# Design review of a minibinder against a Sphingomonas ASCH domain-containing protein

The starting design was a 65-residue minibinder that rested its second and third helices against an ASCH domain-containing protein from Sphingomonas. All structures and binding effects described here were computed, not measured.

Target sequence, possibly a single domain of the protein: MTAHSDRPTFEPPERALMVREPYVSLILTHRKTWELRASATKLRGRIGLIRSGSGLIVGECEIVDVLGPLTLRQLRDTSFISAAERDEIAREDKPPYVARDGQSKTFAWVVDNPIIYDEPIPYRHPSGAIIFVDLTRPGVLCSEASPSAQERQPRLF

Starting binder: QSFFFFNRRGGGSSEETRELYREALKEMKKDMEENPEAAPLYQKIIKQMMKYDPEFKEVYEEFMQ

In silico complex, binder last:
């Protein structure tokens, strides 16, 4: 039946990671596969990607591995972060996240298989969520946002 | 001074957010110049941001002038 199509329906991921620009766009375009964080995670598999501050889940990817703590050399030598991140790490001459004793506490959450949503999913940010948003919590996913289709594409540079 | 590691969780001020958007546009432009096959993916992202984020829209229009 057309209202209940036989084709697979989209199910949102159970969790979404908050990521700022430019990093969320670099993950979504597969230009960055190491998301640098101050701790490891045991989460693996499908996660949504929230553009921080937007109120929107703008895509998804998979956490496939976690590496670290990473040394300064590993961070300076990798091609899996942005050039801007590499340049900043080289300029600061230390990992982005270090413990009080000077040891690195920088981890790469290795992400892969990005998908850019044509229609981002609105969500209500739960109080106290800092790193992940639990999308299965009642009231978090909004069903009422309808993005209007834009006829004209932005001119590229 | 770089914003990338201090502000990874979210910006506090509108000017900080706008600066992050300018840096994002510079990165997208450079990557499209070096990797033209990425242009359709960046087009999707820019279209998405233009529609849903008034601050991005404003920054983008300034960037394109």

From binder helix 2, Y21 lay against target E21, A24 met target P22, and D31 formed a salt bridge with target R31. From helix 3, L41, Y42 and I45 covered a patch formed by target S25, T29 and I116, while K44 paired with target D118. Binder Q48 hydrogen-bonded to target R51 and the backbone of target V58 and Y117. Further along, binder M49 met target E21 and R51, and binder Y52 lay over target L56 and P120.

Each trial was made on the parent sequence, meaning the best design up to that point, and compared with it.

1. For binding to the target, R8G+M49L was predicted to be neutral. Binder loop position 8 had no lasting contact with either side chain. In helix 3, the shorter leucine only grazed target E21 and R51, where methionine had rested, while binder I45 gained contact with target L28, perhaps offsetting that loss. The parent sequence stayed.

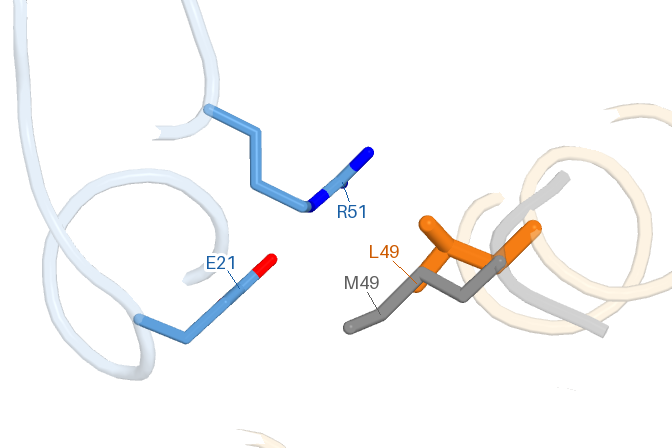
M49L beside target E21 and R51, with the old side chain gray, the new one orange and target residues blue. Here and below, any dashes link polar atoms that lie close in one sampled model; the text goes by what most predictions agree on, which may be fewer bonds.

2. My read on N7Y+Y42S was a large predicted loss in affinity. Binder N7 in helix 1 had only brushed target R20, whereas Y42 had rested on target T29. The variant could not be placed reliably and was dropped. Removing the ring at 42 seemed the likelier cause, though it was not tested alone.

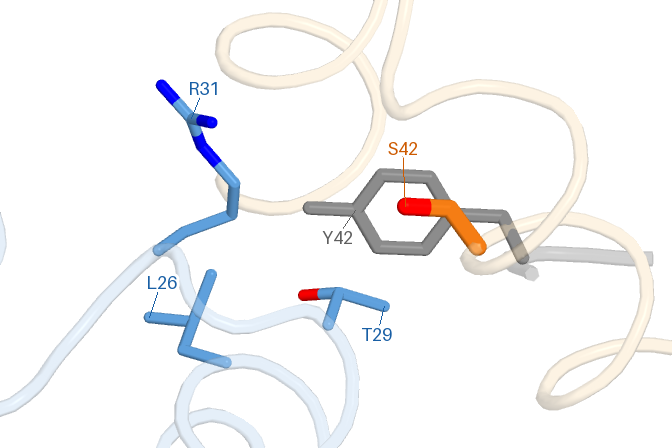
Y42S with target L26, T29 and R31.

3. Our model estimated that G10S+I46S diminished binding. Neither binder G10, in a loop, nor I46, in helix 3, had held a target contact, so the contacts did not explain the result. The variant had no dependable pose and was discarded. Losing a flexible glycine or a hydrophobic side chain may have disturbed the binder's own fold.

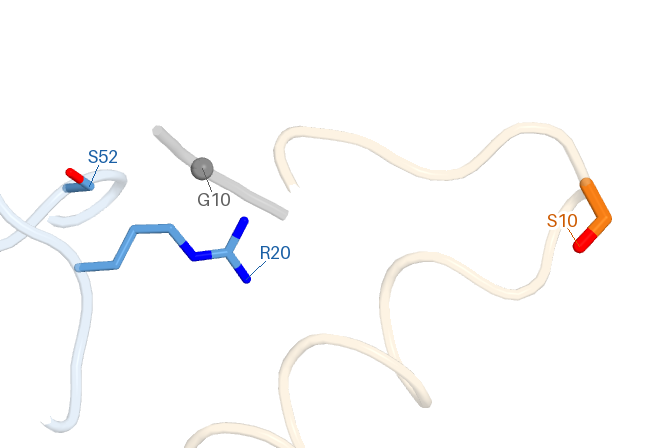
G10S near target R20 and S52, with the variant overlaid on the earlier pose.

4. Relative to the parent sequence, E27Q+Y52M greatly weakened the predicted association. Binder E27 in helix 2 had scarcely reached target A84, while Y52 had covered target L56 and P120. No reliable pose emerged, and the pair was dropped. Aromatic rings stack well on proline, which a flexible methionine may have failed to reproduce.

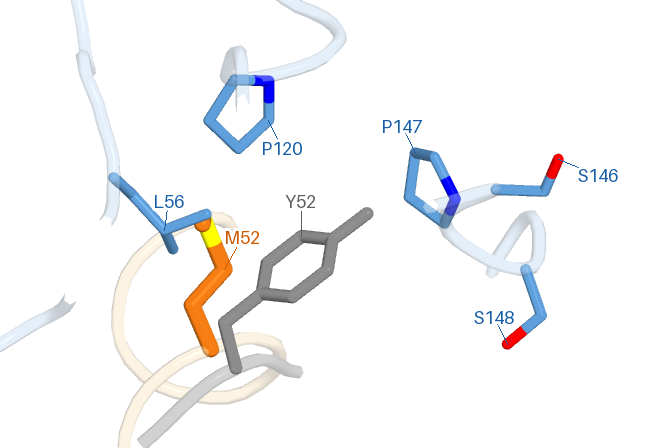
Y52M overlaid on the earlier pose, with target L56, P120 and S146 to S148.

5. With F5Y+G12P, binding was predicted to be much better. In the binder loop, P12 settled against target S52 and G53, where glycine had made no lasting contact, while position 5 in helix 1 remained without one. The pose moved: binder Y21 gained target R51 and Y52 gained target E119, while D31 lost its packing with target R31 and M49 left target E21. Proline may have stiffened the loop and added contact surface, but its share was not isolated. Both substitutions entered the parent sequence.

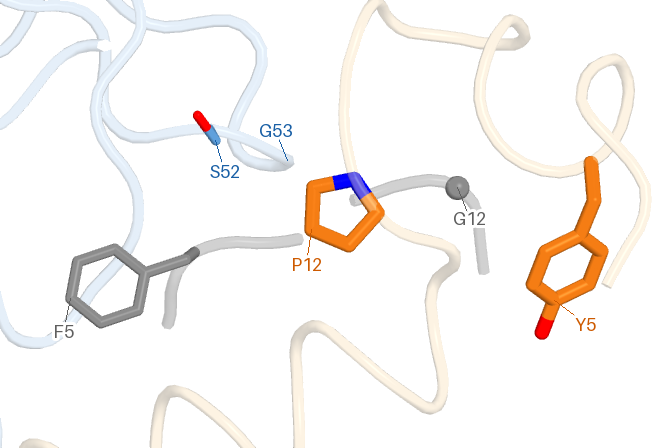
F5Y+G12P with target S52 and G53, the old binder overlaid on the new pose.

6. For binding to the target, M49L+Y52F was predicted to be strongly detrimental. Binder position 49 still met target R51, position 52 still met target E119 and P120, and binder R9 even gained hydrogen bonds to target S54 and Y123. The contacts therefore did not explain the loss. The neutral result of trial 1 cast suspicion on the missing tyrosine hydroxyl, although M49L had a different partner and parent there. Neither substitution was kept.

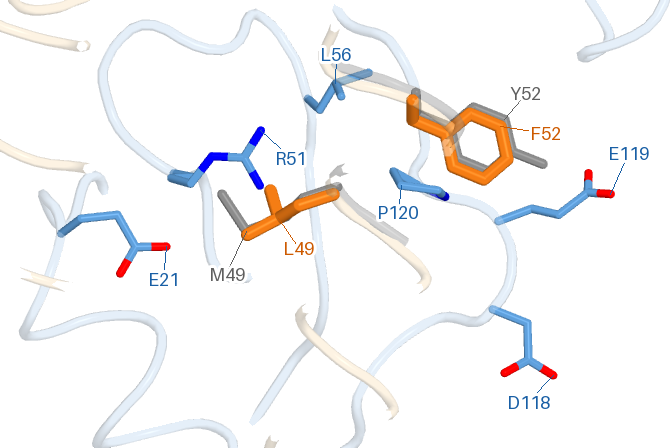
M49L+Y52F with target E21, R51, E119 and P120.

7. My read on A24Y+Y52A was a predicted loss in affinity. In binder helix 2, Y24 kept alanine's contacts with target E21 and P22 and added hydrogen bonds to target E21 and S25. However, A52 gave up target E119 and P120, and the shifted binder lost contacts at P12, L20 and Y21. The new bonds apparently could not make up for the missing ring or the displacement, and the pair was dropped.

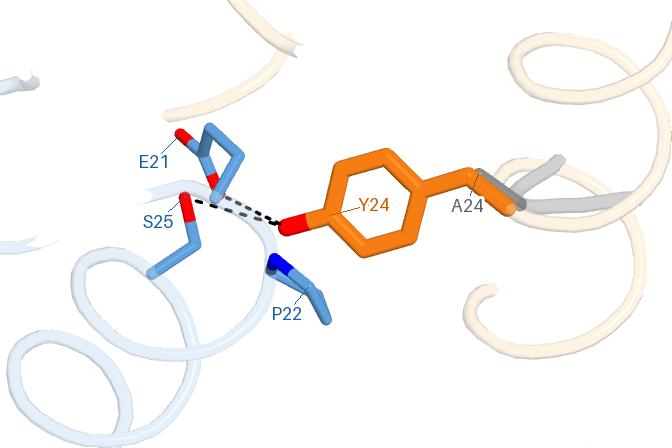
A24Y with target E21, P22 and S25, the old binder overlaid on the new pose.

8. Our model estimated that Q48S+D53T diminished binding. Binder S48 lost glutamine's hydrogen bonds and only skimmed target P120, while loop position 53 traded a faint contact with target S54 for one with target L56. As the pose shifted, binder Y21 left target R51 and Y52 left target E119. Serine may have been too small to fill the site. The parent sequence stood.

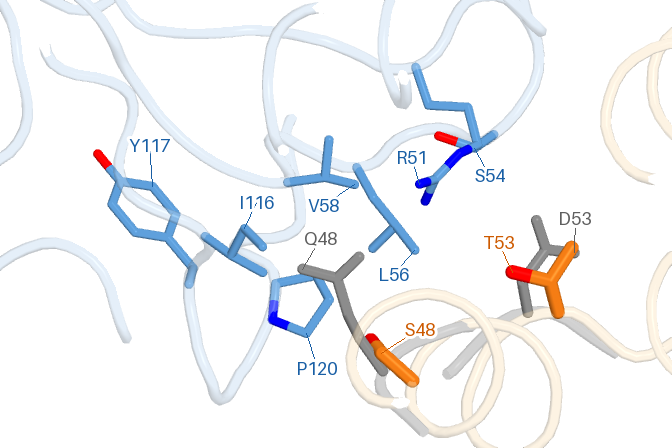
Q48S+D53T with target R51, S54, L56, V58, Y117 and P120.

9. Relative to the parent sequence, K44H+D53T greatly weakened the modelled association. In binder helix 3, lysine had lain along target I116 and formed a salt bridge with target D118. Histidine, shorter and mostly uncharged, touched D118 without that bridge and bonded to the target Y117 backbone. Binder T53 held no contact, and the shifted pose cost P12 its contact with target S52, and Y21 and Q48 their links to target R51. Losing lysine's reach and charge plausibly contributed. The pair was discarded.

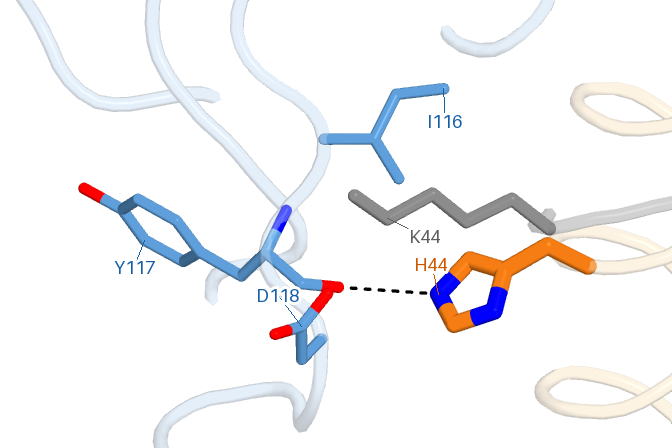
K44H with target I116, Y117 and D118.

10. With R9Q+Y21K, binding was expected to be much poorer. Binder loop residue R9 had only grazed target H125, but Y21 had lain against target E21 and R51. Lysine offered no flat ring and may have been repelled by that arginine. The variant had no trustworthy pose and was not kept.

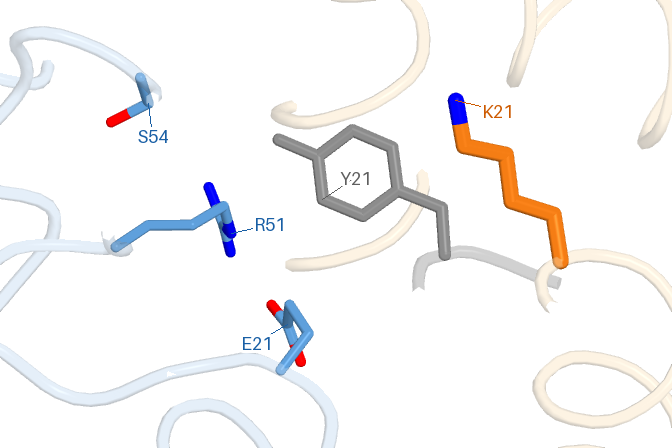
Y21K with target E21, R51 and S54.

11. For binding to the target, L20Q+Y42T was computed to be strongly detrimental. Binder Q20 in helix 2 preserved the contact with target R20 and added a bond to the target E21 backbone, but T42 hardly reached target T29. The pose moved, separating binder K44 from target I116 and rearranging the hydrogen bonds of Q48. As in trial 2, a small polar residue seemed a poor replacement for Y42. The parent sequence stayed.

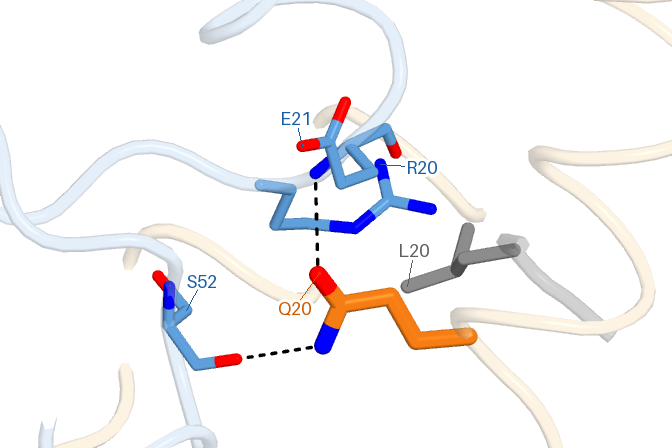
L20Q with target R20, E21 and S52.

12. My read on I45D+Y52N was a large predicted loss in affinity. Binder I45 had nestled among target S25, L28 and I116, and Y52 had covered target E119 and P120. The variant could not be positioned with confidence and was dropped. Putting a charge into a largely nonpolar patch, removing the ring, or both could have been responsible.

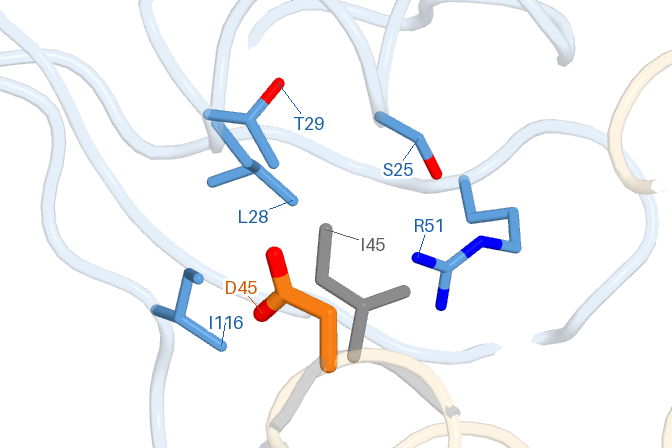
I45D overlaid on the earlier pose, with target S25, L28, T29 and I116.

13. Our model estimated that I45L+Q48N diminished binding. Binder L45 kept the same target partners as isoleucine. The shorter N48 retained target Y117 and P120 but lost target R51 and V58, and new helix 1 contacts with target A84 and E88 did not rescue the design. A poorer fit at either position, or asparagine's weak preference for helices, may have mattered. Neither substitution was kept.

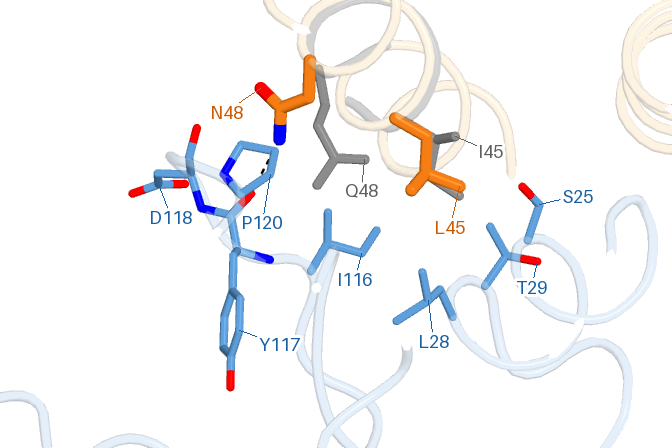
I45L+Q48N with target S25, L28, I116, Y117 and P120.

14. Relative to the parent sequence, R8G+Q48V strengthened the predicted association. In a shifted pose, binder G8 formed a backbone-to-backbone hydrogen bond with target H125, where arginine had held no contact. Binder V48 gave up glutamine's bonds to target R51, V58 and Y117 and sat against target D118 and P120. Those bonds thus appeared dispensable, perhaps because compact nonpolar contact replaced them. R8G had been part of a neutral pair in trial 1, but its new bond here left the credit unresolved. Both were carried forward.

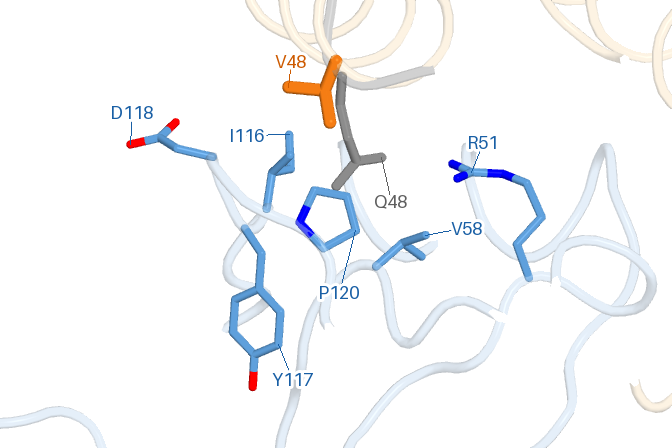
Q48V with target R51, V58, Y117, D118 and P120.

15. With F3L+F6I, binding was predicted to be comparable. In binder helix 1, position 3 lost its contact with target R20, and position 6 had no lasting contact before or after. Although the pose moved, neither ring seemed essential. The parent sequence was retained.

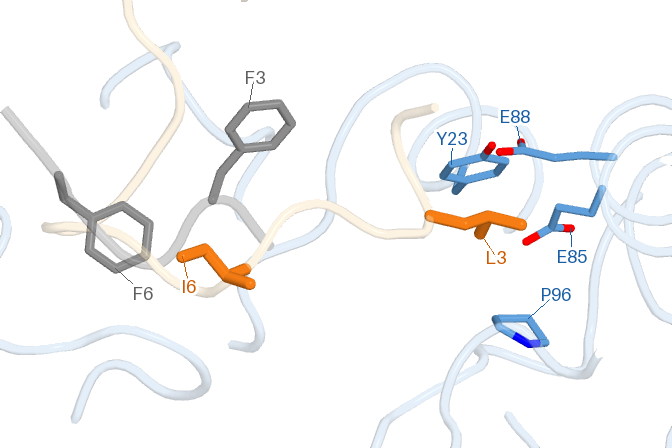
F3L+F6I with target Y23, E85, E88 and P96, the old binder overlaid on the new pose.

16. For binding to the target, P12L+M49Y was predicted to be beneficial. Binder L12 touched target S52 and G53, where proline had by then reached only S52. Binder Y49 kept target R51, added target V58 and hydrogen-bonded to target S25, suggesting that a ring with a polar tip suited this mixed surface. In the shifted pose, binder E27 gained target L26 and Y42 gained target L26 and R31, while L41 left target I116. Neither substitution was isolated, and both were kept.

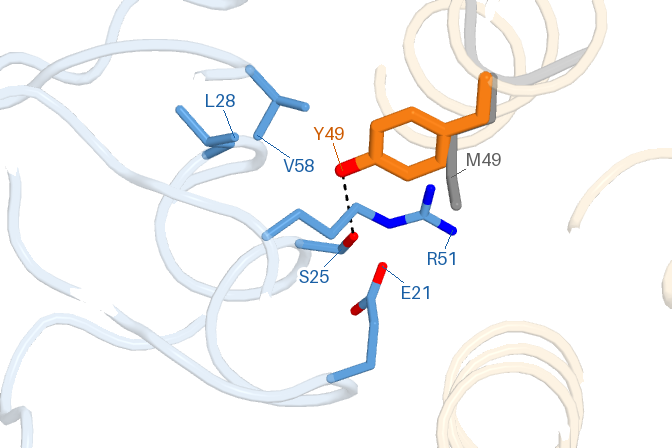
M49Y with target E21, S25, L28, R51 and V58.

17. My read on L20N+E27M was no real difference in predicted affinity. In binder helix 2, N20 only brushed target R20, on which leucine had rested, while M27 met target P22 and L26 just as glutamate had. The pose shifted and binder Y21 gained a hydrogen bond to target R51, possibly balancing the looser contact. The parent sequence stayed.

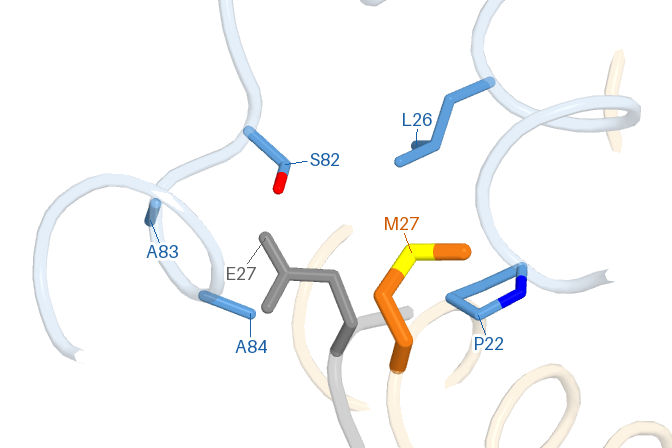
E27M with target P22, L26, S82, A83 and A84.

The best design came from trial 16 and differed from the start by F5Y+R8G+G12L+Q48V+M49Y. It was predicted to bind far better than the starting design, and its interface was modelled with confidence.

Final binder: QSFFYFNGRGGLSSEETRELYREALKEMKKDMEENPEAAPLYQKIIKVYMKYDPEFKEVYEEFMQ

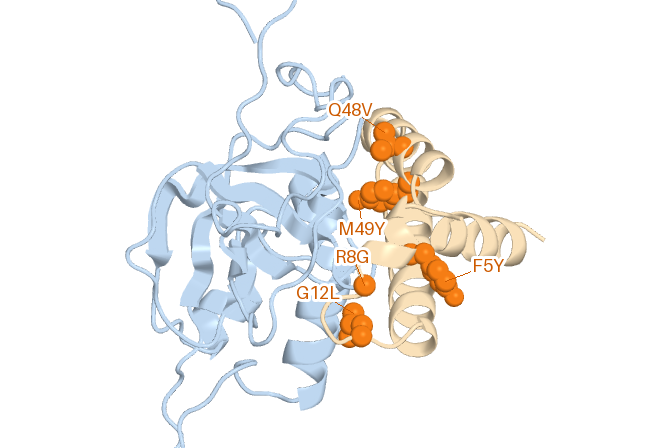
The final complex, with the target pale blue, the binder pale orange and side chains that differ from the start as orange spheres.

The predictions favored an interface carried by binder helix 3, with helix 2 alongside. Because substitutions came in pairs, each positional preference remained an inference. Helix 3 did best with tyrosine at 42 over target L26, T29 and R31, lysine at 44 along target I116, and isoleucine at 45 in the patch around target L28. It also favored a compact nonpolar valine at 48 against target D118 and P120, tyrosine at 49 spanning target S25, R51 and V58, and tyrosine at 52 over target E119 and P120.

Elsewhere, the predictions favored an aromatic ring at binder 21 against target E21 and R51, glycine at 8, and a nonpolar side chain, proline or leucine, at 12 against target S52 and G53. Binder positions 3, 6, 20 and 27 each tolerated a change. The substitutions to avoid were small polar residues at 42 or 48, a charge at 21 or 45, histidine at 44, and replacement of Y52, since every variant lacking that tyrosine fared worse, even with phenylalanine. Added hydrogen bonds did not rescue predicted binding when Y42 or Y52 was lost.